Q: The target is a TfoX N-terminal domain-containing protein from Hyphomicrobiales: MMGPFDAKVLRGRIEAVLGPEAHALEIAFRPMFGGITGYAFGRNFVSLSDVGLALKLGADDRAALLALGGRPLQYDPGGPVSKSSVVVPDDVLGDDARLGEWLRRSIAFCRAAPATPRRPRARPAKQPPRREP

The starting design is a 71-residue minibinder: SDEEFWERLIRIAEERARRYEGYDEDILAMALSQLYPVLKRLAKEGIITEEVFKKAEKKIDEVYDEAVKEQ

Predicted complex (target, then binder):
């Protein structure tokens, strides 16, 4: 219910809730700009900061989490308001089963969504074409 | 000018955000939002004017909105 939150504590919540599944989901975290960004399968799905644990969600899941008391991700009252990420309400955050379900909804959404195009790295040599060139 | 200075800082924040693997508008929002505590303090202390502060806010909104449209 109360903030401000601690991003490291929120990271620990995610790791505890996912447990061994975190490895299979390729969960990774990187510190960014006063918070922590979480990835699954190389895709950004969660933002951790003093405003809470925010999950990137598709439109229906976003509406559902907002109806449960979530709030659109916004780091500063005068700043941008996320159109996809929702801060998880305290009762969900404190419930391992519910948080796990919302984490998986977010991961599935981000995995299925169009990825931001990756810039190819400059490499001196390319492997011969694979069978799906 | 103060406006040019803040536009430069906003573009630097955007550039840093765009270099992150898995970049999206939320990473950009996090990067841009780091400017708000500084802007608010400088305006409160009278170091920048309310006009400069509002122009910086507007530019941040424009940069963010552009990034959302790219997604």
């Amino acid at each position: 219910m109360m903030g401000p939150f601690d991003a490291k504590v929120l990271r620990g919540r995610i790791e505890a809730v996912l447990g061994p599944e975190a490895h299979a989901l390729e969960i990774a975290f990187r510190p960014m700009f006063g918070g922590i960004t979480g990835y699954a399968f190389g895709r950004n799905f969660v933002s951790l900061s003093d405003v809470g644990l925010a999950l990137k969600l598709g439109a229906d899941d976003r509406a559902a989490l907002l109806a449960l008391g979530g709030r659109p991700l916004q780091y500063d009252p005068g700043g941008p308001v996320s159109k996809s990420s929702v801060v998880v309400p305290d009762d969900v955050l404190g419930d391992d089963a519910r948080l796990g379900e919302w984490l998986r909804r977010s991961i599935a959404f981000c995995r299925a969504a169009p990825a931001t195009p990756r810039r190819p790295r400059a490499r001196p040599a390319k492997q011969p074409p694979r069978r799906e060139p | 000018s103060d406006e040019e200075f803040w536009e430069r800082l906003i573009r630097i924040a955007e550039e840093r955000a765009r270099r992150y693997e898995g970049y999206d508008e939320d990473i950009l929002a996090m990067a841009l939002s780091q400017l708000y505590p500084v802007l608010k303090r400088l305006a409160k202390e009278g170091i920048i004017t309310e006009e400069v502060f509002k122009k910086a806010e507007k530019k941040i909104d424009e940069v963010y909105d552009e990034a959302v449209k790219e997604q």

How does it sit?

A: Every structure and outcome here is computed, not measured. The binder's first two helices and their connecting loop gather around target M32 and F33. Binder D24 and D26 pair with target K56, helix 2 runs past target Y75 and D76, and helix 3 rests on target P80 and K83.

Q: Binder loop residue D24 hydrogen-bonds to target N44 and forms a salt bridge with K56. How does D24T affect binding?

A: Predicted binding decreases. Threonine keeps the hydrogen bond but, being neutral, only packs against target K56. Binder E25 picks up a salt bridge there, apparently an inadequate substitute.

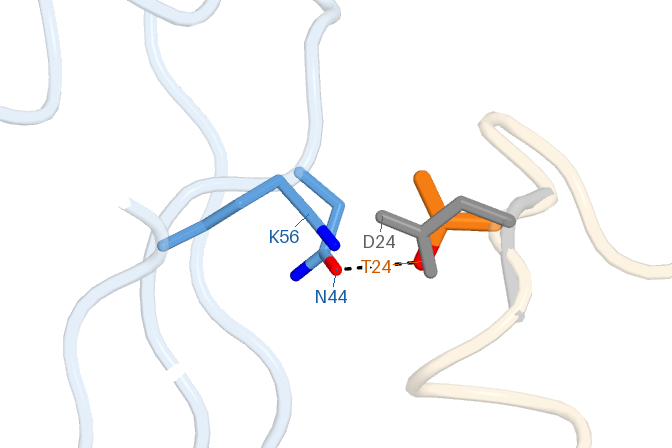
D24T beside target N44 and K56, with the old side chain gray, the new one orange and target residues blue. Here and below, any dashes link polar atoms that lie close in one sampled model; a bond that most other predictions lack is treated as absent in the text.

Q: The next step pairs D24F with Q71N, at a binder terminus that grazes target T116. Is that beneficial?

A: No, it is predicted to be very detrimental, with no reliable pose. Phenylalanine can make neither of aspartate's polar contacts, a plausible cause, though the mutations aren't tested separately.

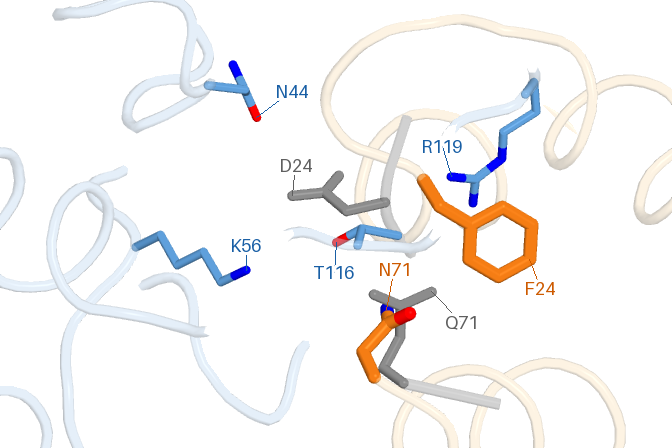
D24F and Q71N with target N44, K56 and T116.

Q: Binder loop residue Y23 brushes target T116, and D61 in helix 3 brushes G78 and P80. Are Y23L and D61Y worth it?

A: Probably not; binding is predicted to fall sharply. Y61 lies against target G79 and P80, but the binder shifts, losing hydrogen bonds to target Y39 and N44. L23 makes no lasting contact. Either mutation could be responsible.

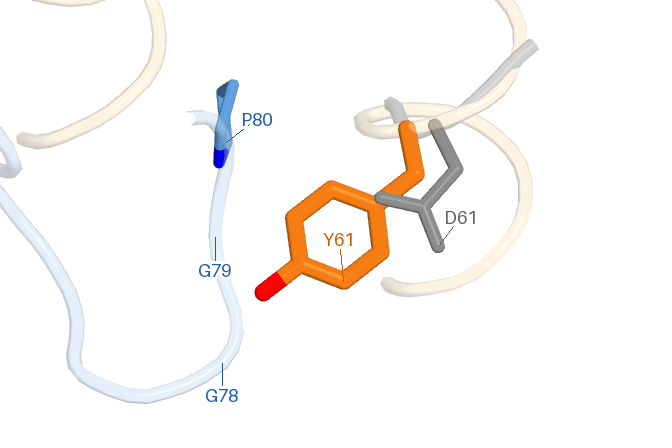
D61Y near target G78, G79 and P80, with the old binder laid onto the new pose.

Q: Binder Y64, in helix 3, rests on target P80. What does Y64L do?

A: Modelled binding drops steeply. Leucine still reaches the proline, but hydrogen bonds to target N44 and G78 disappear, as does binder D26's salt bridge. The flat ring may seat the whole binder better.

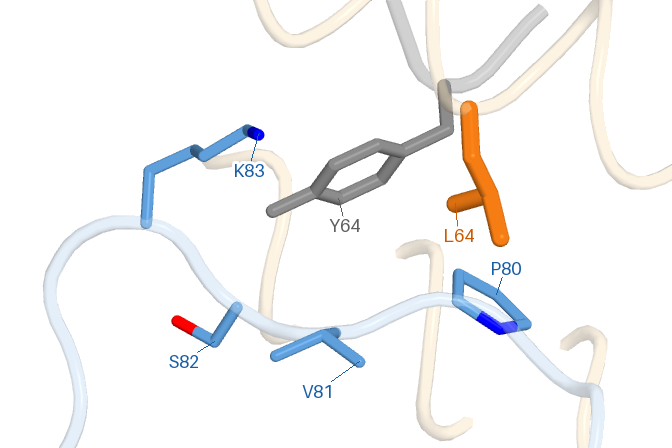
Y64L beside target P80, V81, S82 and K83.

Q: Does Y23T alone help, given that tyrosine's marginal contact with target T116?

A: No, the predicted harm is large, and no dependable pose emerges. Target contacts don't explain this. Since both Y23 replacements appear in poor designs, the ring may support the binder's own loop.

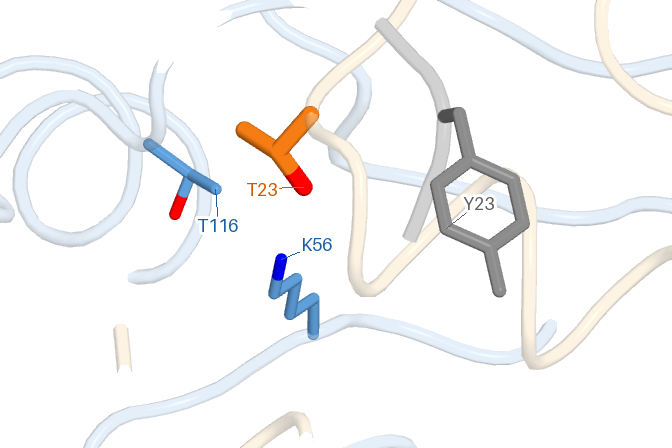
Y23T with target K56 and T116.

Q: Binder M30, in helix 2, nestles against target M32, F33 and Y75. Is M30T worthwhile?

A: Probably not; a large loss is expected, and the pose becomes uncertain. Short, polar threonine presumably cannot fill the hydrophobic space that methionine spans.

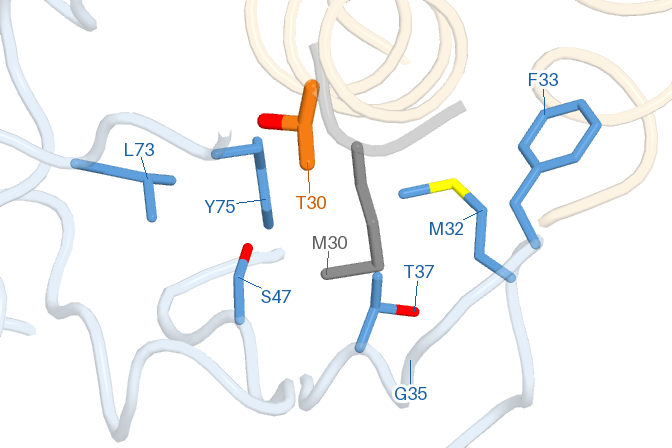
M30T among target M32, F33, G35 and Y75.

Q: Binder V68, in helix 3, leans on target K83. What is the effect of V68N?

A: Binding is predicted to weaken. Asparagine holds no stable target contact, and its modest helix-forming tendency may also count against it.

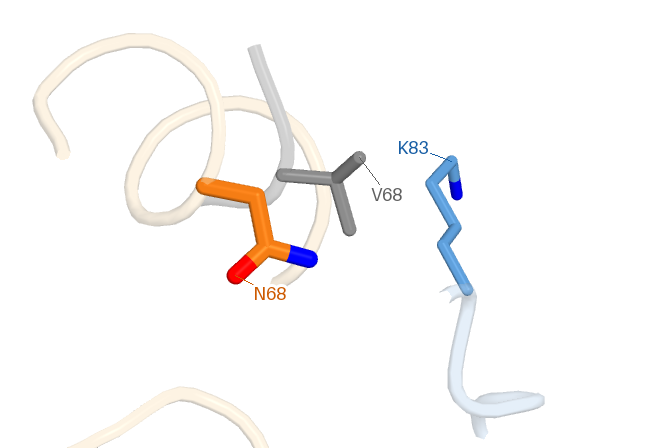
V68N near target K83.

Q: Binder S33, in helix 2, sits against target Y75. Is S33D an improvement?

A: No, it is modelled as strongly detrimental, without a trustworthy pose. Aspartate adds bulk to what may be a tight spot, and brings negative charge near target D76.

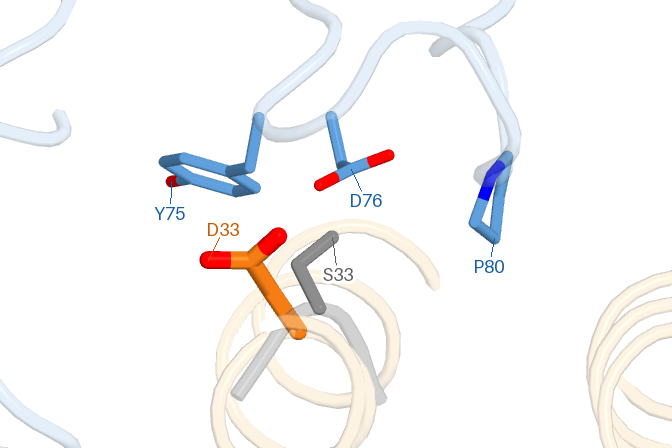
S33D with target Y75, D76 and P80.

Q: Binder loop residue E21 has a salt bridge to target R30 and a backbone hydrogen bond to Y39. Is E21P worth trying with V68A, at the target K83 contact?

A: Probably, yes. A gain is predicted, and this becomes the current lead. Proline packs against target R30 and keeps the backbone bond, while binder M30 now reaches target G35. Like asparagine, A68 loses target K83, so that contact seems dispensable. Proline might stiffen the loop and alanine favor the helix, but neither can be credited alone.

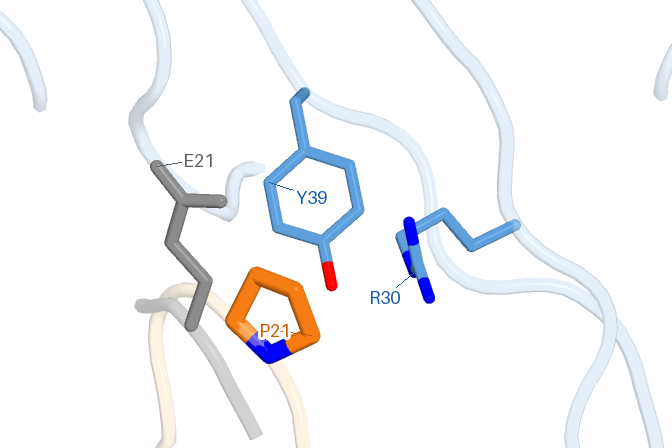
E21P beside target R30 and Y39.

Q: Binder A29, in helix 2, touches target Y75. What impact does A29F have?

A: Predicted binding is essentially unaffected, so A29 stays. The ring reaches target L73, Y75, P80, V81 and S82, but the binder shifts, giving up R16's contact with target F33 and D26's hydrogen bond to target S82. Gains and losses seem to cancel.

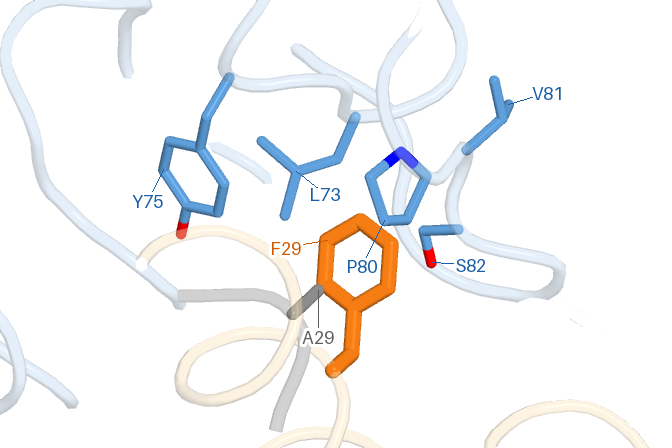
A29F among target L73, Y75, P80, V81 and S82.

Q: Binder D61 only skims target G78, G79 and P80. Is D61S beneficial?

A: Yes, the prediction improves, and it joins the current lead. Serine merely grazes target G78, so contacts don't explain the gain. A small, neutral residue may be easier to accommodate beside this loop.

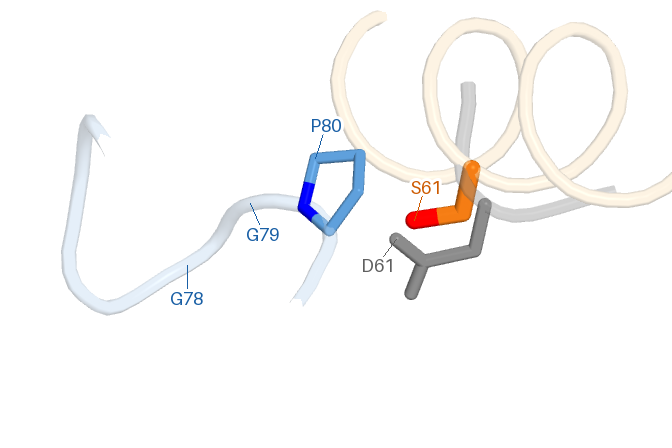
D61S near target G78, G79 and P80.

Q: Neither binder R19, in helix 1, nor P37, in helix 2, consistently touches the target. Are R19E and P37K worth it?

A: Not for binding; little change is expected, and the current lead stands. E19 remains unengaged. K37 forms a salt bridge with target D76 and binder S33 gains a hydrogen bond to it, but binder K40 loses its own bridge there, perhaps an even trade.

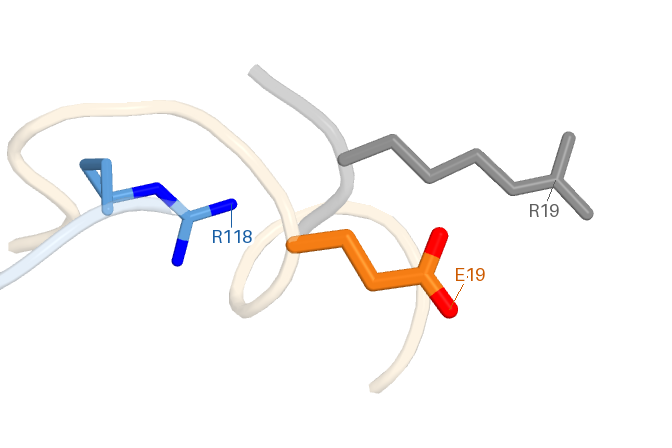
R19E with target R118.

Q: Binder P21 packs against target R30 and bonds through its backbone to Y39, while P37 is unengaged. What do P21E and P37K do together?

A: Predicted binding increases, making this the current lead. E21 keeps the backbone bond without regaining its salt bridge. Binder K37 again replaces K40 at target D76, joined by S33. Binder G22 gains a backbone bond to target N44, and binder E57 leaves target D76's like charge and packs on G78. These changes may add up, but P37K is never tested alone, so the credit belongs to the pair.

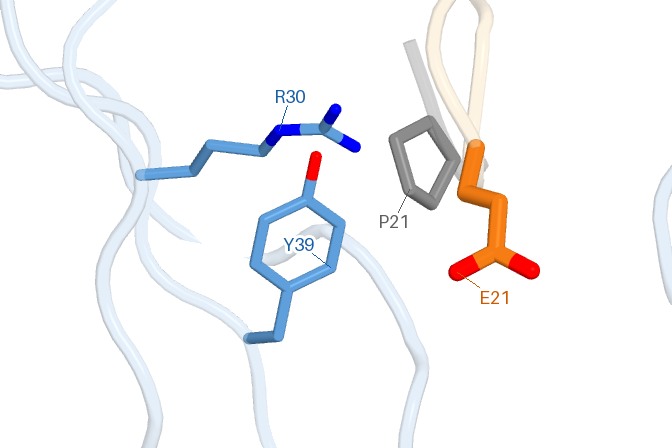
P21E beside target R30 and Y39.

Q: Binder A17, in helix 1, touches target F33, and E21 makes its backbone bond to target Y39. Are A17S and E21L helpful?

A: No, they are predicted to hurt badly, leaving no credible pose. Serine puts a hydroxyl against a hydrophobic ring and leucine might disturb the loop, but their effects can't be separated.

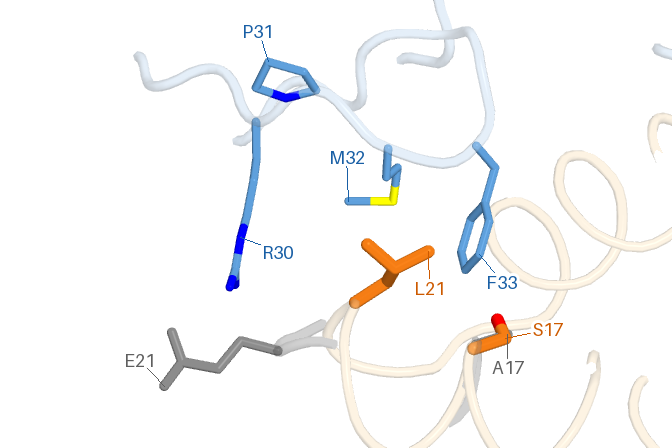
E21L and A17S near target R30, M32 and F33, with the variant laid onto the earlier design's pose.

Q: Binder A17 and loop residue Y20 both contact target F33, and Y20 also meets M32. Worth trying A17L with Y20V?

A: Probably not; expected binding falls a long way. L17 loses steady contact, V20 retains only target M32, and binder R16 also leaves target F33. Both hydrogen bonds to target N44 go too. The original small and aromatic pair probably fits that phenylalanine better.

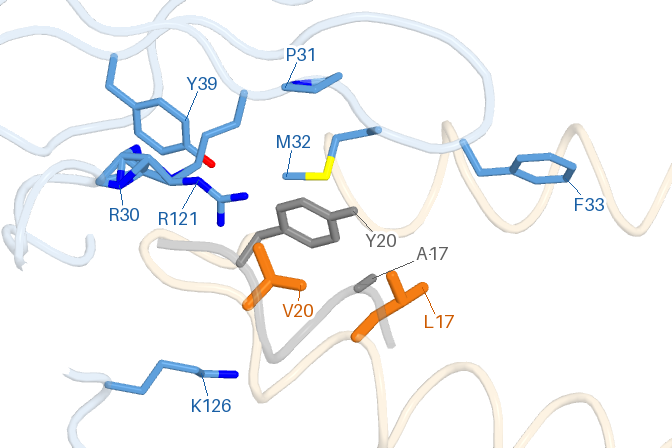
Y20V and A17L around target M32, F33 and Y39.

Q: Binder A29 and S33 lie against target Y75, with S33 also bonding to D76. What is the impact of A29P with S33I?

A: Computed binding decreases greatly, with no convincing pose. Proline may distort helix 2, while isoleucine adds bulk and cannot make serine's hydrogen bond. Either could suffice.

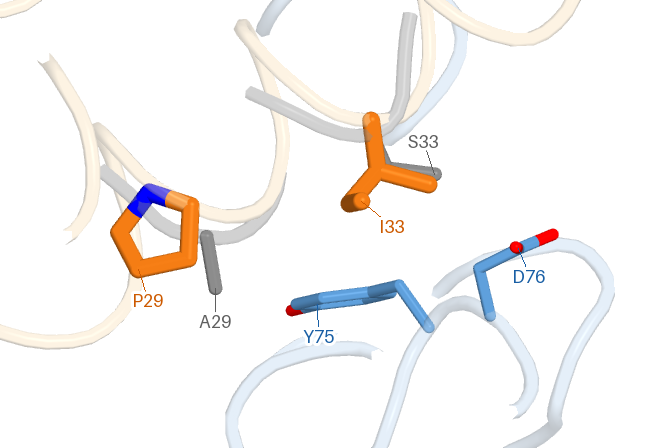
S33I and A29P beside target Y75 and D76.

Q: Is S33V, at that same Y75 and D76 contact, beneficial alongside K40Y, at a helix 2 position now clear of the target?

A: No, a large loss is predicted. Valine keeps target Y75 but loses the D76 bond, and Y40 finds no stable partner. The binder shifts, pulling A17 and Y20 off target F33. K40Y may contribute, but every S33 replacement tried appears in a much poorer design.

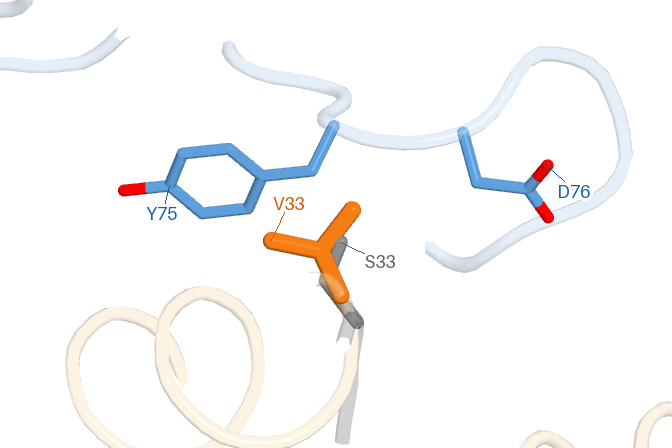
S33V beside target Y75 and D76.

Q: Which design comes out best?

A: The one carrying P37K, D61S and V68A, with E21 restored. Its modelled interface is confident, and it is predicted to bind far better than the start.

Its sequence is: SDEEFWERLIRIAEERARRYEGYDEDILAMALSQLYKVLKRLAKEGIITEEVFKKAEKKISEVYDEAAKEQ

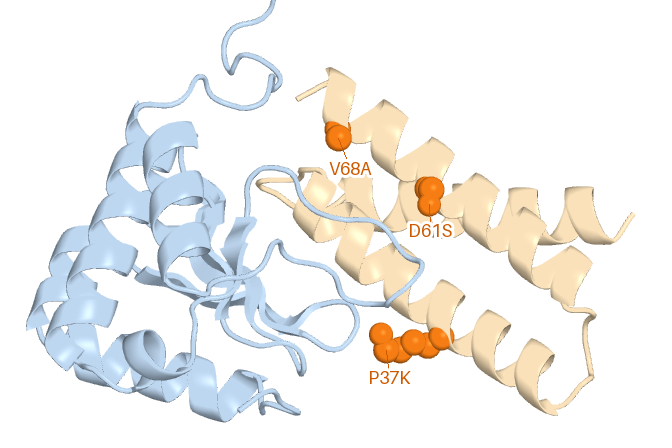
The final complex, with the target pale blue, the binder pale orange and side chains differing from the start as orange spheres.

Q: What does this target want from a binder?

A: The predictions favor a close hydrophobic fit around target M32, F33 and Y75, with a long, flexible M30 on the binder and, less certainly, a small A17 and aromatic Y20. They favor acidic binder residues at 24 and 26 facing target K56, and an aromatic Y64 over target P80. Target D76 appears well served by a small, hydrogen-bonding S33 and a positive K37, although the lysine's own contribution is unresolved.

Small residues suit binder positions 61 and 68, and Y23 is best kept despite its scant target contact. The predictions disfavor removing D24's charge, shortening M30, enlarging or acidifying S33, and probably placing proline at 29. Extra bulk that shifts the binder, as A29F does, can add contacts without any predicted gain.